# Reshaping a minibinder against a Pleurotus eryngii CxC2-like domain

The starting design is an 83-residue minibinder that lays a strand and two helices against a largely hydrophobic surface. Its target is a CxC2-like cysteine cluster KDZ transposase-associated domain-containing protein from Pleurotus eryngii, possibly just one domain of it. All structures and binding effects here are computed, not measured.

Target sequence: MGVYRCPQCLNECLFCQGCTVEHHEASPFHVVKKWNFQFFNQCSLQSLGLSIQLGHPLGVPCPNPTWAYEKGFTIITSHGIILTILHFCDCGLATLCPAQLLQGHLFPATTIDPHTAATFKVLWLFQLLTFGSKVSGFEFYTTLVCLTDNLGEPTPVSLYHN

Starting design: QKYVKVKIIIEIGSEEFELPFLARDDDDDDDEDEVERQIKPLKERLKRGFDNVSVSYTAEEEVEVGSAGSGHNFISFLLFLLN

Predicted structure:
Amino acid sequence: MGVYRCPQCLNECLFCQGCTVEHHEASPFHVVKKWNFQFFNQCSLQSLGLSIQLGHPLGVPCPNPTWAYEKGFTIITSHGIILTILHFCDCGLATLCPAQLLQGHLFPATTIDPHTAATFKVLWLFQLLTFGSKVSGFEFYTTLVCLTDNLGEPTPVSLYHN
Amino acid sequence: QKYVKVKIIIEIGSEEFELPFLARDDDDDDDEDEVERQIKPLKERLKRGFDNVSVSYTAEEEVEVGSAGSGHNFISFLLFLLN
């Protein structure tokens, strides 16, 4: 039964859970909405079962996946601050985990045991914004938090305090 | 204020990654490369995580910012997130 809609996709039709996840394998940072028979509530693709696999082409299963962080891996994006299920590849000749993030255009916040990364796009967006404005990293991060909250889901702030 | 658009080239093993970056262009006649000084924290962070990392850059064009730009860049944003 189709109860999910993505406001960030060109096509805002209602889809089932499985179709919604399948349609977002290449755009995992979208935030979707679920119809509860009265109104739409925000829900995350992660809560619907979407996971991101690094070290392999899109759609190619990894024979030896390893969780990046068991509580969920946080990705800072131009869509907001998104909690994801992220897996590294731990196959024989696999590159180190931070290199797998870079291959996915995700810049790790730390180089040792990262729990958070920023997309290359959001980093470039920040730099362009500061070209003509006095925005600070704090103000930009707060903006992304507000963007996430306007999508109806509170953002964990643990990065900011660590 | 003067900026230089650079392309940061990060090599890890046989992999290469490119990051666009706006570097402040200081007119000092020091012996130091001003762009190199600005990317040094990125180099040091990457070297902590990788054994075979090389970080270089190529200058692309000079840019003037005529007004109140803060001069922050994504390296400063990454450092903010870590601390």

The binder's second strand runs Phe17, Leu19, Pro20 and Leu22 across target Leu102, Phe107, Phe120, Trp124 and Phe131. Its first helix reaches target Phe107 and Thr111, and a long loop follows target residues 130 to 134. Its second helix sets Phe74, Phe77, Leu78, Phe80 and Leu81 against a patch that includes target Ile76, Leu123 and Tyr141.

## 1. Positions 21, 48, 80 and 82

Phenylalanine 21 to histidine, arginine 48 to histidine, phenylalanine 80 to leucine and leucine 82 to valine leave the ranking about level with the start. Both histidines sit at the fringe of the interface. Leu80 keeps target Gly137 but loses Phe138 and Tyr141, and Val82 only grazes target Ala109. Binder Phe77 picks up target Tyr141, perhaps compensating. The start remains the running best.

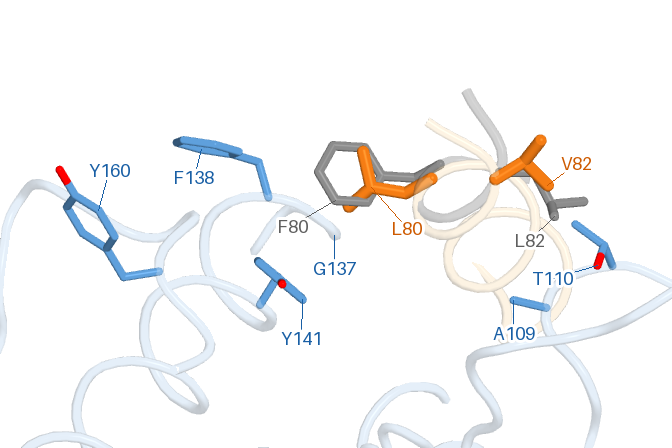
Phenylalanine 80 to leucine and leucine 82 to valine near target Ala109, Phe138 and Tyr141, with old side chains gray, new ones orange and target residues blue. In every panel, a dashed line is a polar contact in that particular model; a bond that most other predictions lack is treated as absent in the text.

## 2. Positions 10, 20, 46 and 81

With isoleucine 10 to valine, proline 20 to methionine, leucine 46 to isoleucine and leucine 81 to isoleucine, the design ranks lower. It has no reliable binding pose, so only the old contacts can be read. Pro20 lies against target Trp124 and Leu81 against target Ile76 and Tyr141, while the other two merely brush the surface. No single swap can be blamed, and none is kept.

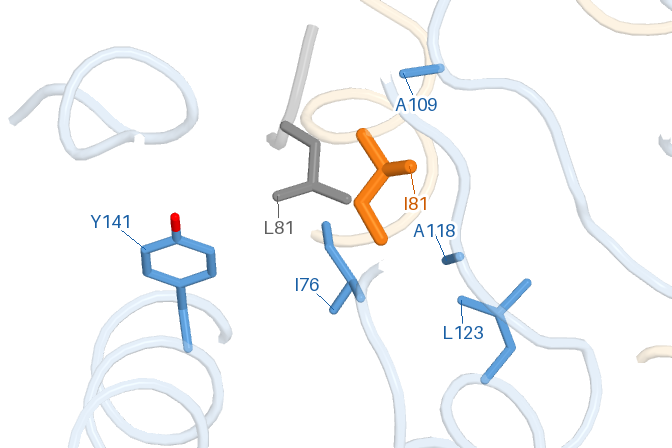
Leucine 81 to isoleucine beside target Ile76, Leu123 and Tyr141.

## 3. Position 82

Leucine 82 to asparagine, on its own, increases predicted affinity. Leucine rests on target Ala109 and Thr110, whereas asparagine hardly reaches them, so the contacts do not explain the gain. A polar amide may simply suit this spot near the chain's end, where the smaller but still greasy valine brought no gain in design 1. This becomes the running best.

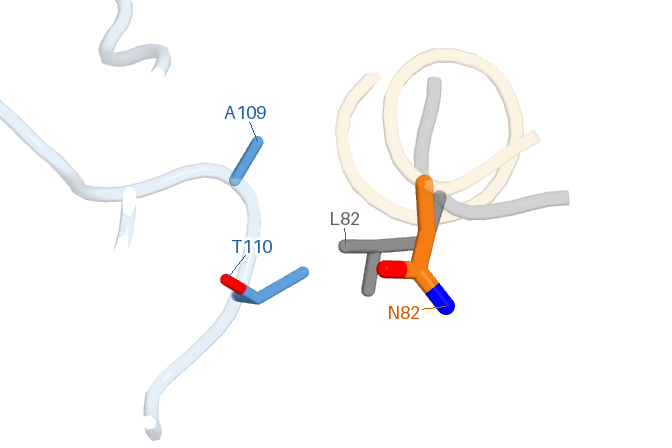
Leucine 82 to asparagine next to target Ala109 and Thr110.

## 4. Positions 74 and 78

Swapping phenylalanine 74 to methionine and leucine 78 to valine makes little difference to the rank. Met74 still meets target Leu123 and adds a backbone hydrogen bond to target Gln127, while Val78 retains target Phe107 and Leu123. These positions seem to accept more than one hydrophobic shape. The running best stays.

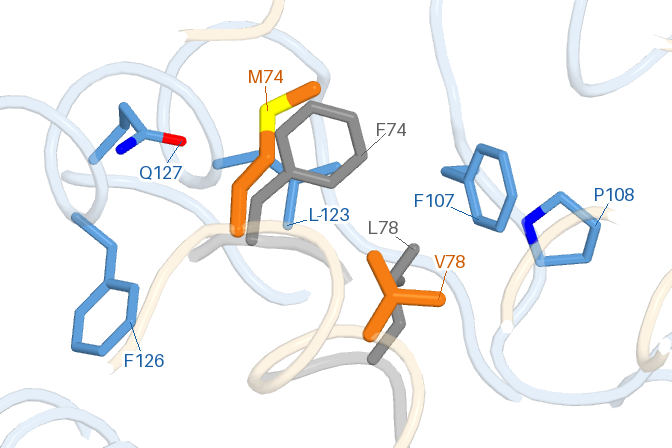
Phenylalanine 74 to methionine and leucine 78 to valine, facing target Phe107, Leu123 and Gln127.

## 5. Positions 70 and 81

Serine 70 to asparagine with leucine 81 to asparagine gives a design expected to be a weaker binder, and it is set aside. Its placement on the target is uncertain. In the running best, Ser70 hydrogen-bonds to the backbone of target Thr130, Ser133 and Val135, and Leu81 covers target Ile76 and Tyr141. Either a disturbed loop or an amide on that hydrophobic patch could be responsible.

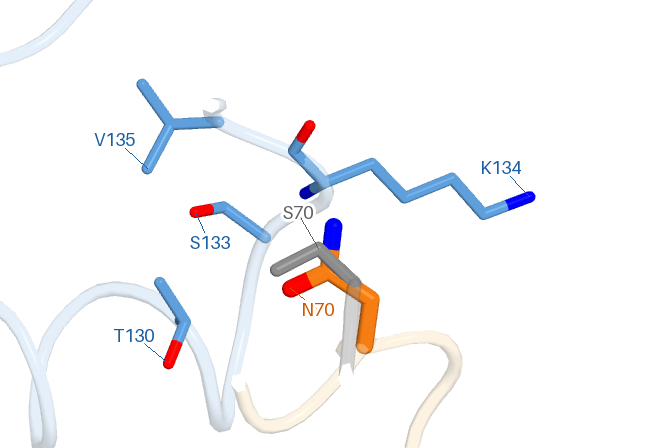
Serine 70 to asparagine beside target Thr130, Ser133, Lys134 and Val135.

## 6. Position 57

After tyrosine 57 to phenylalanine, predicted affinity is essentially unchanged. Neither ring makes a lasting contact with the target from the third strand, so the hydroxyl probably matters little to the interface. The swap is not retained.

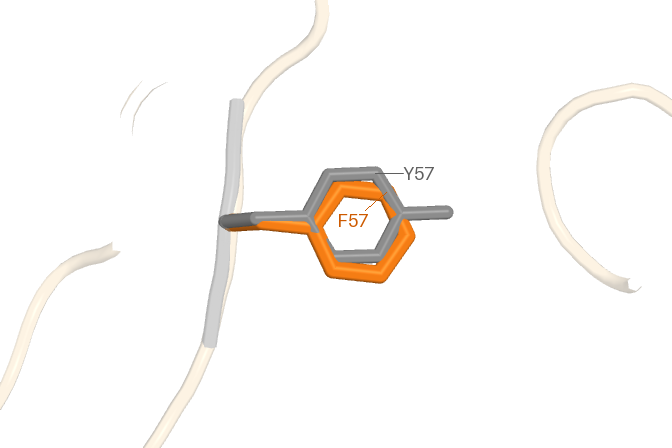
Tyrosine 57 to phenylalanine, with no target residue near enough to draw.

## 7. Positions 15, 67, 80 and 81

This design combines glutamate 15 to alanine, serine 67 to proline, phenylalanine 80 to isoleucine and leucine 81 to tyrosine, and it ranks lower. Ala15 loses target Thr95, and Pro67 gives up a faint contact with target Phe131 and Gly132. Ile80 keeps only target Gly137, but leucine did likewise in design 1 without a net cost. Tyr81 still meets target Ile76 and Tyr141, though it may be too bulky there. All four are dropped.

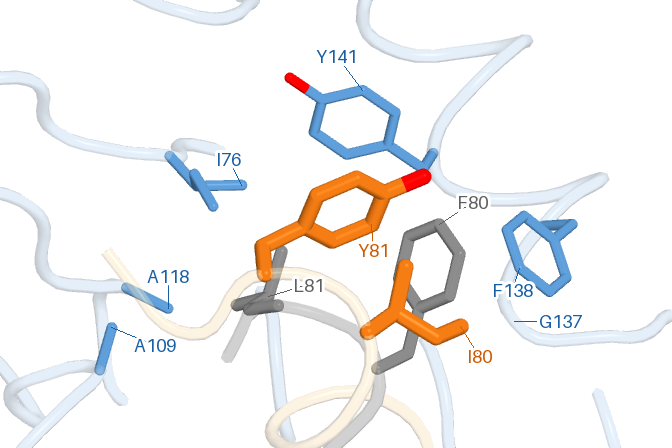
Leucine 81 to tyrosine and phenylalanine 80 to isoleucine near target Ile76, Gly137, Phe138 and Tyr141.

## 8. Positions 50 and 69

Phenylalanine 50 to leucine and glycine 69 to histidine together raise predicted affinity. Leu50 preserves the contact with target Pro98. His69 gives up glycine's backbone hydrogen bond to target Phe131 and just reaches target Lys134. Elsewhere, binder Ile12 gains target Ala99 and binder His72 gains target Ser136, while Ser70 loses a backbone bond. This mixed exchange offers no clear cause, but both swaps enter the running best.

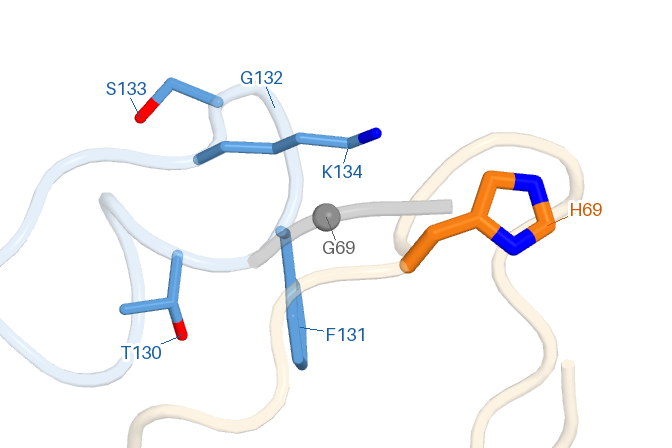
Glycine 69 to histidine alongside target Phe131, Gly132 and Lys134.

## 9. Position 22

Predicted affinity decreases with leucine 22 to lysine. Lysine keeps the backbone hydrogen bond to target Gln127 and still lies against Gln127 and Phe131, but it loses target Trp124. The likely lesson is that a branched hydrocarbon fits between these two aromatic rings better than a slender, charged chain. Leucine stays.

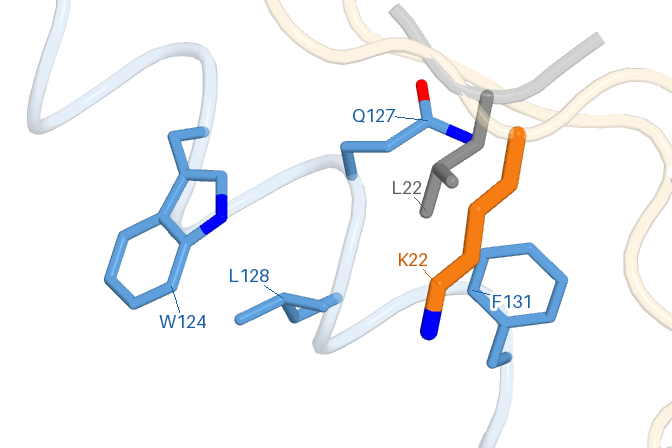
Leucine 22 to lysine among target Trp124, Gln127 and Phe131.

## 10. Positions 19, 45 and 72

Leucine 19 to methionine, arginine 45 to phenylalanine and histidine 72 to proline yield a design that ranks higher. Met19 keeps target Phe107 and Phe120. Phe45 trades hydrogen bonds to target Ala109 and Thr111 for packing against Phe107, Ala109 and Thr110. Pro72 holds target Phe126, exchanges Ser136 for Thr130 and makes a backbone hydrogen bond there. Better cover of target Phe107 and a stiffer loop are both plausible contributors, though neither is isolated. All three carry forward.

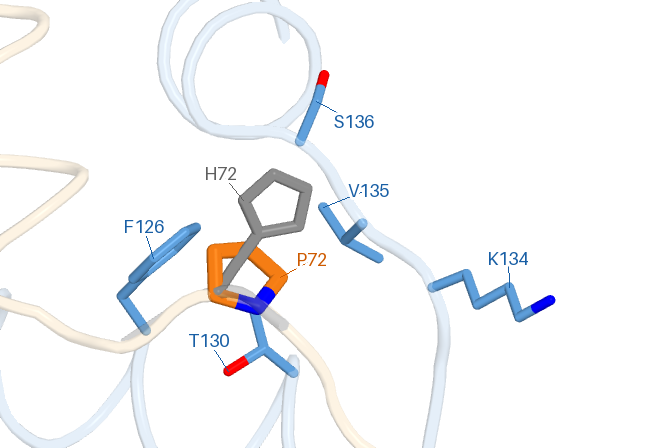
Histidine 72 to proline near target Phe126, Thr130 and Ser136.

## 11. Positions 17 and 20

With phenylalanine 17 to glycine and proline 20 to isoleucine, the design is expected to be a much weaker binder. No dependable pose emerges. Glycine removes the ring that covers target Ala99, Leu102 and Gln103, and may also loosen the strand. Pro20, on target Trp124, has now been replaced twice with loss of the pose, though never alone. The running best stands.

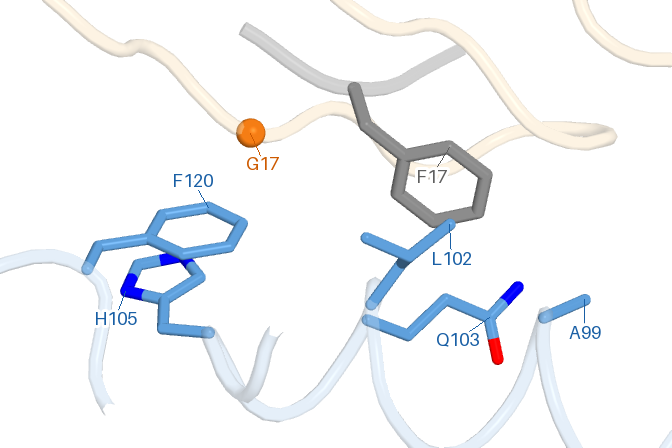
Phenylalanine 17 to glycine opposite target Ala99, Leu102 and Gln103.

## 12. Positions 4, 17 and 81

Valine 4 to tyrosine, phenylalanine 17 to valine and leucine 81 to isoleucine rank about even with the running best. Position 4 stays clear of the target. Val17 keeps target Leu102 and Gln103 and reaches Phe120, while binder Ile12 takes over target Ala99. Position 17 thus appears to need some hydrophobic bulk, but not necessarily a ring. Ile81 holds target Ile76 and Tyr141 and adds Ala109, suggesting that the trouble in design 2 lay elsewhere. None is adopted.

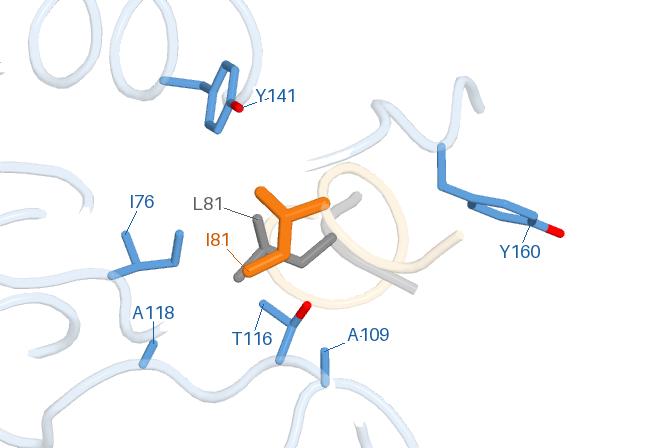
Leucine 81 to isoleucine against target Ile76, Ala109 and Tyr141.

## 13. Positions 42 and 65

Leucine 42 to phenylalanine plus valine 65 to lysine lowers predicted affinity. Phe42 still meets target Phe107, and Lys65 stays on target Phe131, even adding a hydrogen bond to its backbone. However, binder Ile10 loses target Phe107, binder Phe77 loses target Ile76, and binder His69 loses target Ser133. The larger ring may crowd its neighbours, although the lysine could also be at fault. Both are discarded.

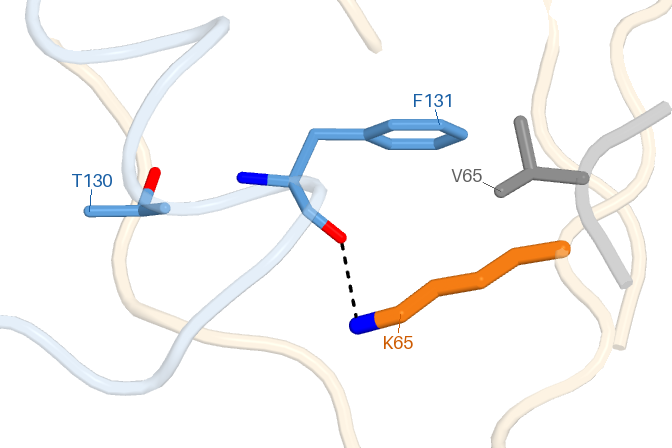
Valine 65 to lysine beside target Thr130 and Phe131.

## 14. Positions 12, 24, 42 and 78

The design carrying isoleucine 12 to leucine, arginine 24 to tyrosine, leucine 42 to valine and leucine 78 to isoleucine is expected to be a stronger binder. Leu12 settles on target Ala99, while Tyr24 makes no persistent contact. Val42 keeps target Phe107, and Ile78 adds target Ala109 to Phe107 and Leu123. Binder Phe74 now reaches target Phe107 and Gln127, although a few contacts elsewhere lapse. A smaller residue at 42 may leave room for closer packing, consistent with design 13. This is the new running best.

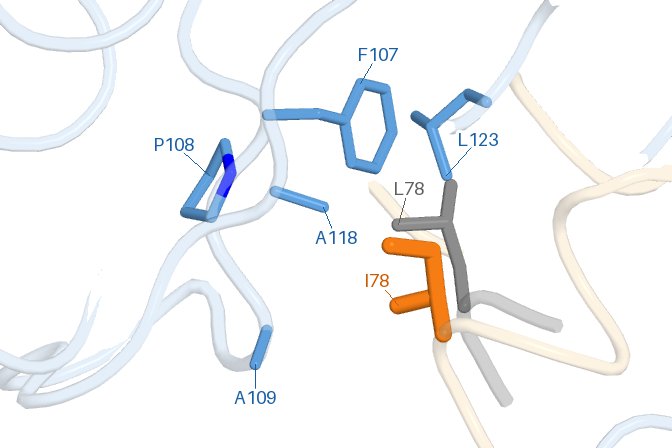
Leucine 78 to isoleucine facing target Phe107, Ala109 and Leu123.

## 15. Positions 5, 39 and 78

Lysine 5 to glutamate, isoleucine 39 to valine and isoleucine 78 to leucine leave predicted affinity about where it was. Glu5 lies on target Trp124 just as lysine does, so the sign of the charge seems unimportant. Position 39 stays off the interface. Leu78 keeps only target Phe107, while binder Tyr3 gains hydrogen bonds to the backbone of target Phe131 and Gly132. This reversal suggests that Ile78 alone does not account for the previous gain. The running best is unchanged.

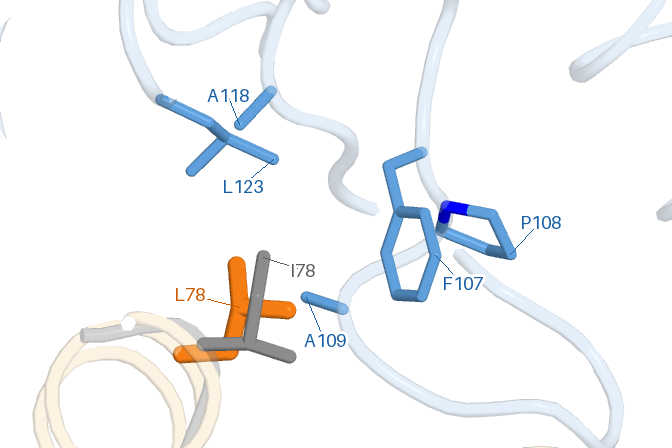
Isoleucine 78 to leucine near target Phe107, Ala109 and Leu123.

## The best design and what the target wants

Design 14 is the overall best, carrying the swaps from designs 3, 8, 10 and 14. It ranks far higher than the start, and its interface is predicted with confidence.

Final sequence: QKYVKVKIIIELGSEEFEMPFLAYDDDDDDDEDEVERQIKPVKEFLKRGLDNVSVSYTAEEEVEVGSAHSGPNFISFILFLNN

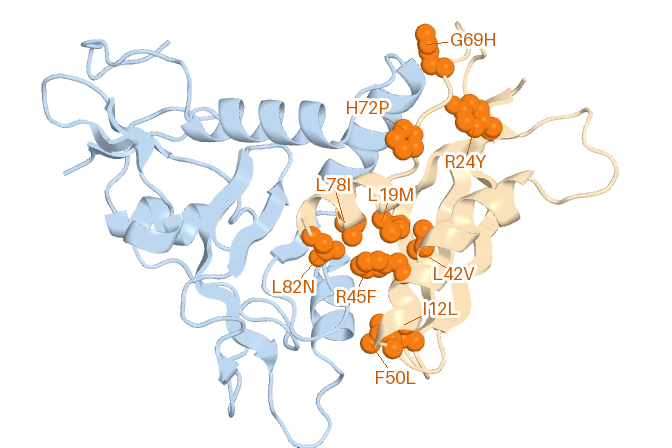
The final complex, with the target pale blue, the binder pale orange and side chains that differ from the start shown as orange spheres.

The predictions favor broad hydrophobic cover of target Phe107, supplied by binder Met19, Val42, Phe45, Leu46, Phe74, Ile75 and Ile78. On the second strand, they favor a hydrophobic side chain at 17 for target Leu102, leucine at 22 between target Trp124 and Phe131, and probably proline at 20.

On the second helix, Phe77 spans the patch from target Leu123 to Tyr141, though it was never varied. Positions 74, 78 and 80 tolerate other hydrophobic side chains, while 81 seems best served by leucine or isoleucine. Position 82 favors asparagine, which in the final model hydrogen-bonds to the backbone of target Ala109.

The clearest thing to avoid is lysine at 22. With less certainty, since these swaps came in groups, the predictions also disfavor glycine at 17, replacing Pro20, a bulky ring at 42, lysine at 65, asparagine at 70, and asparagine or tyrosine at 81.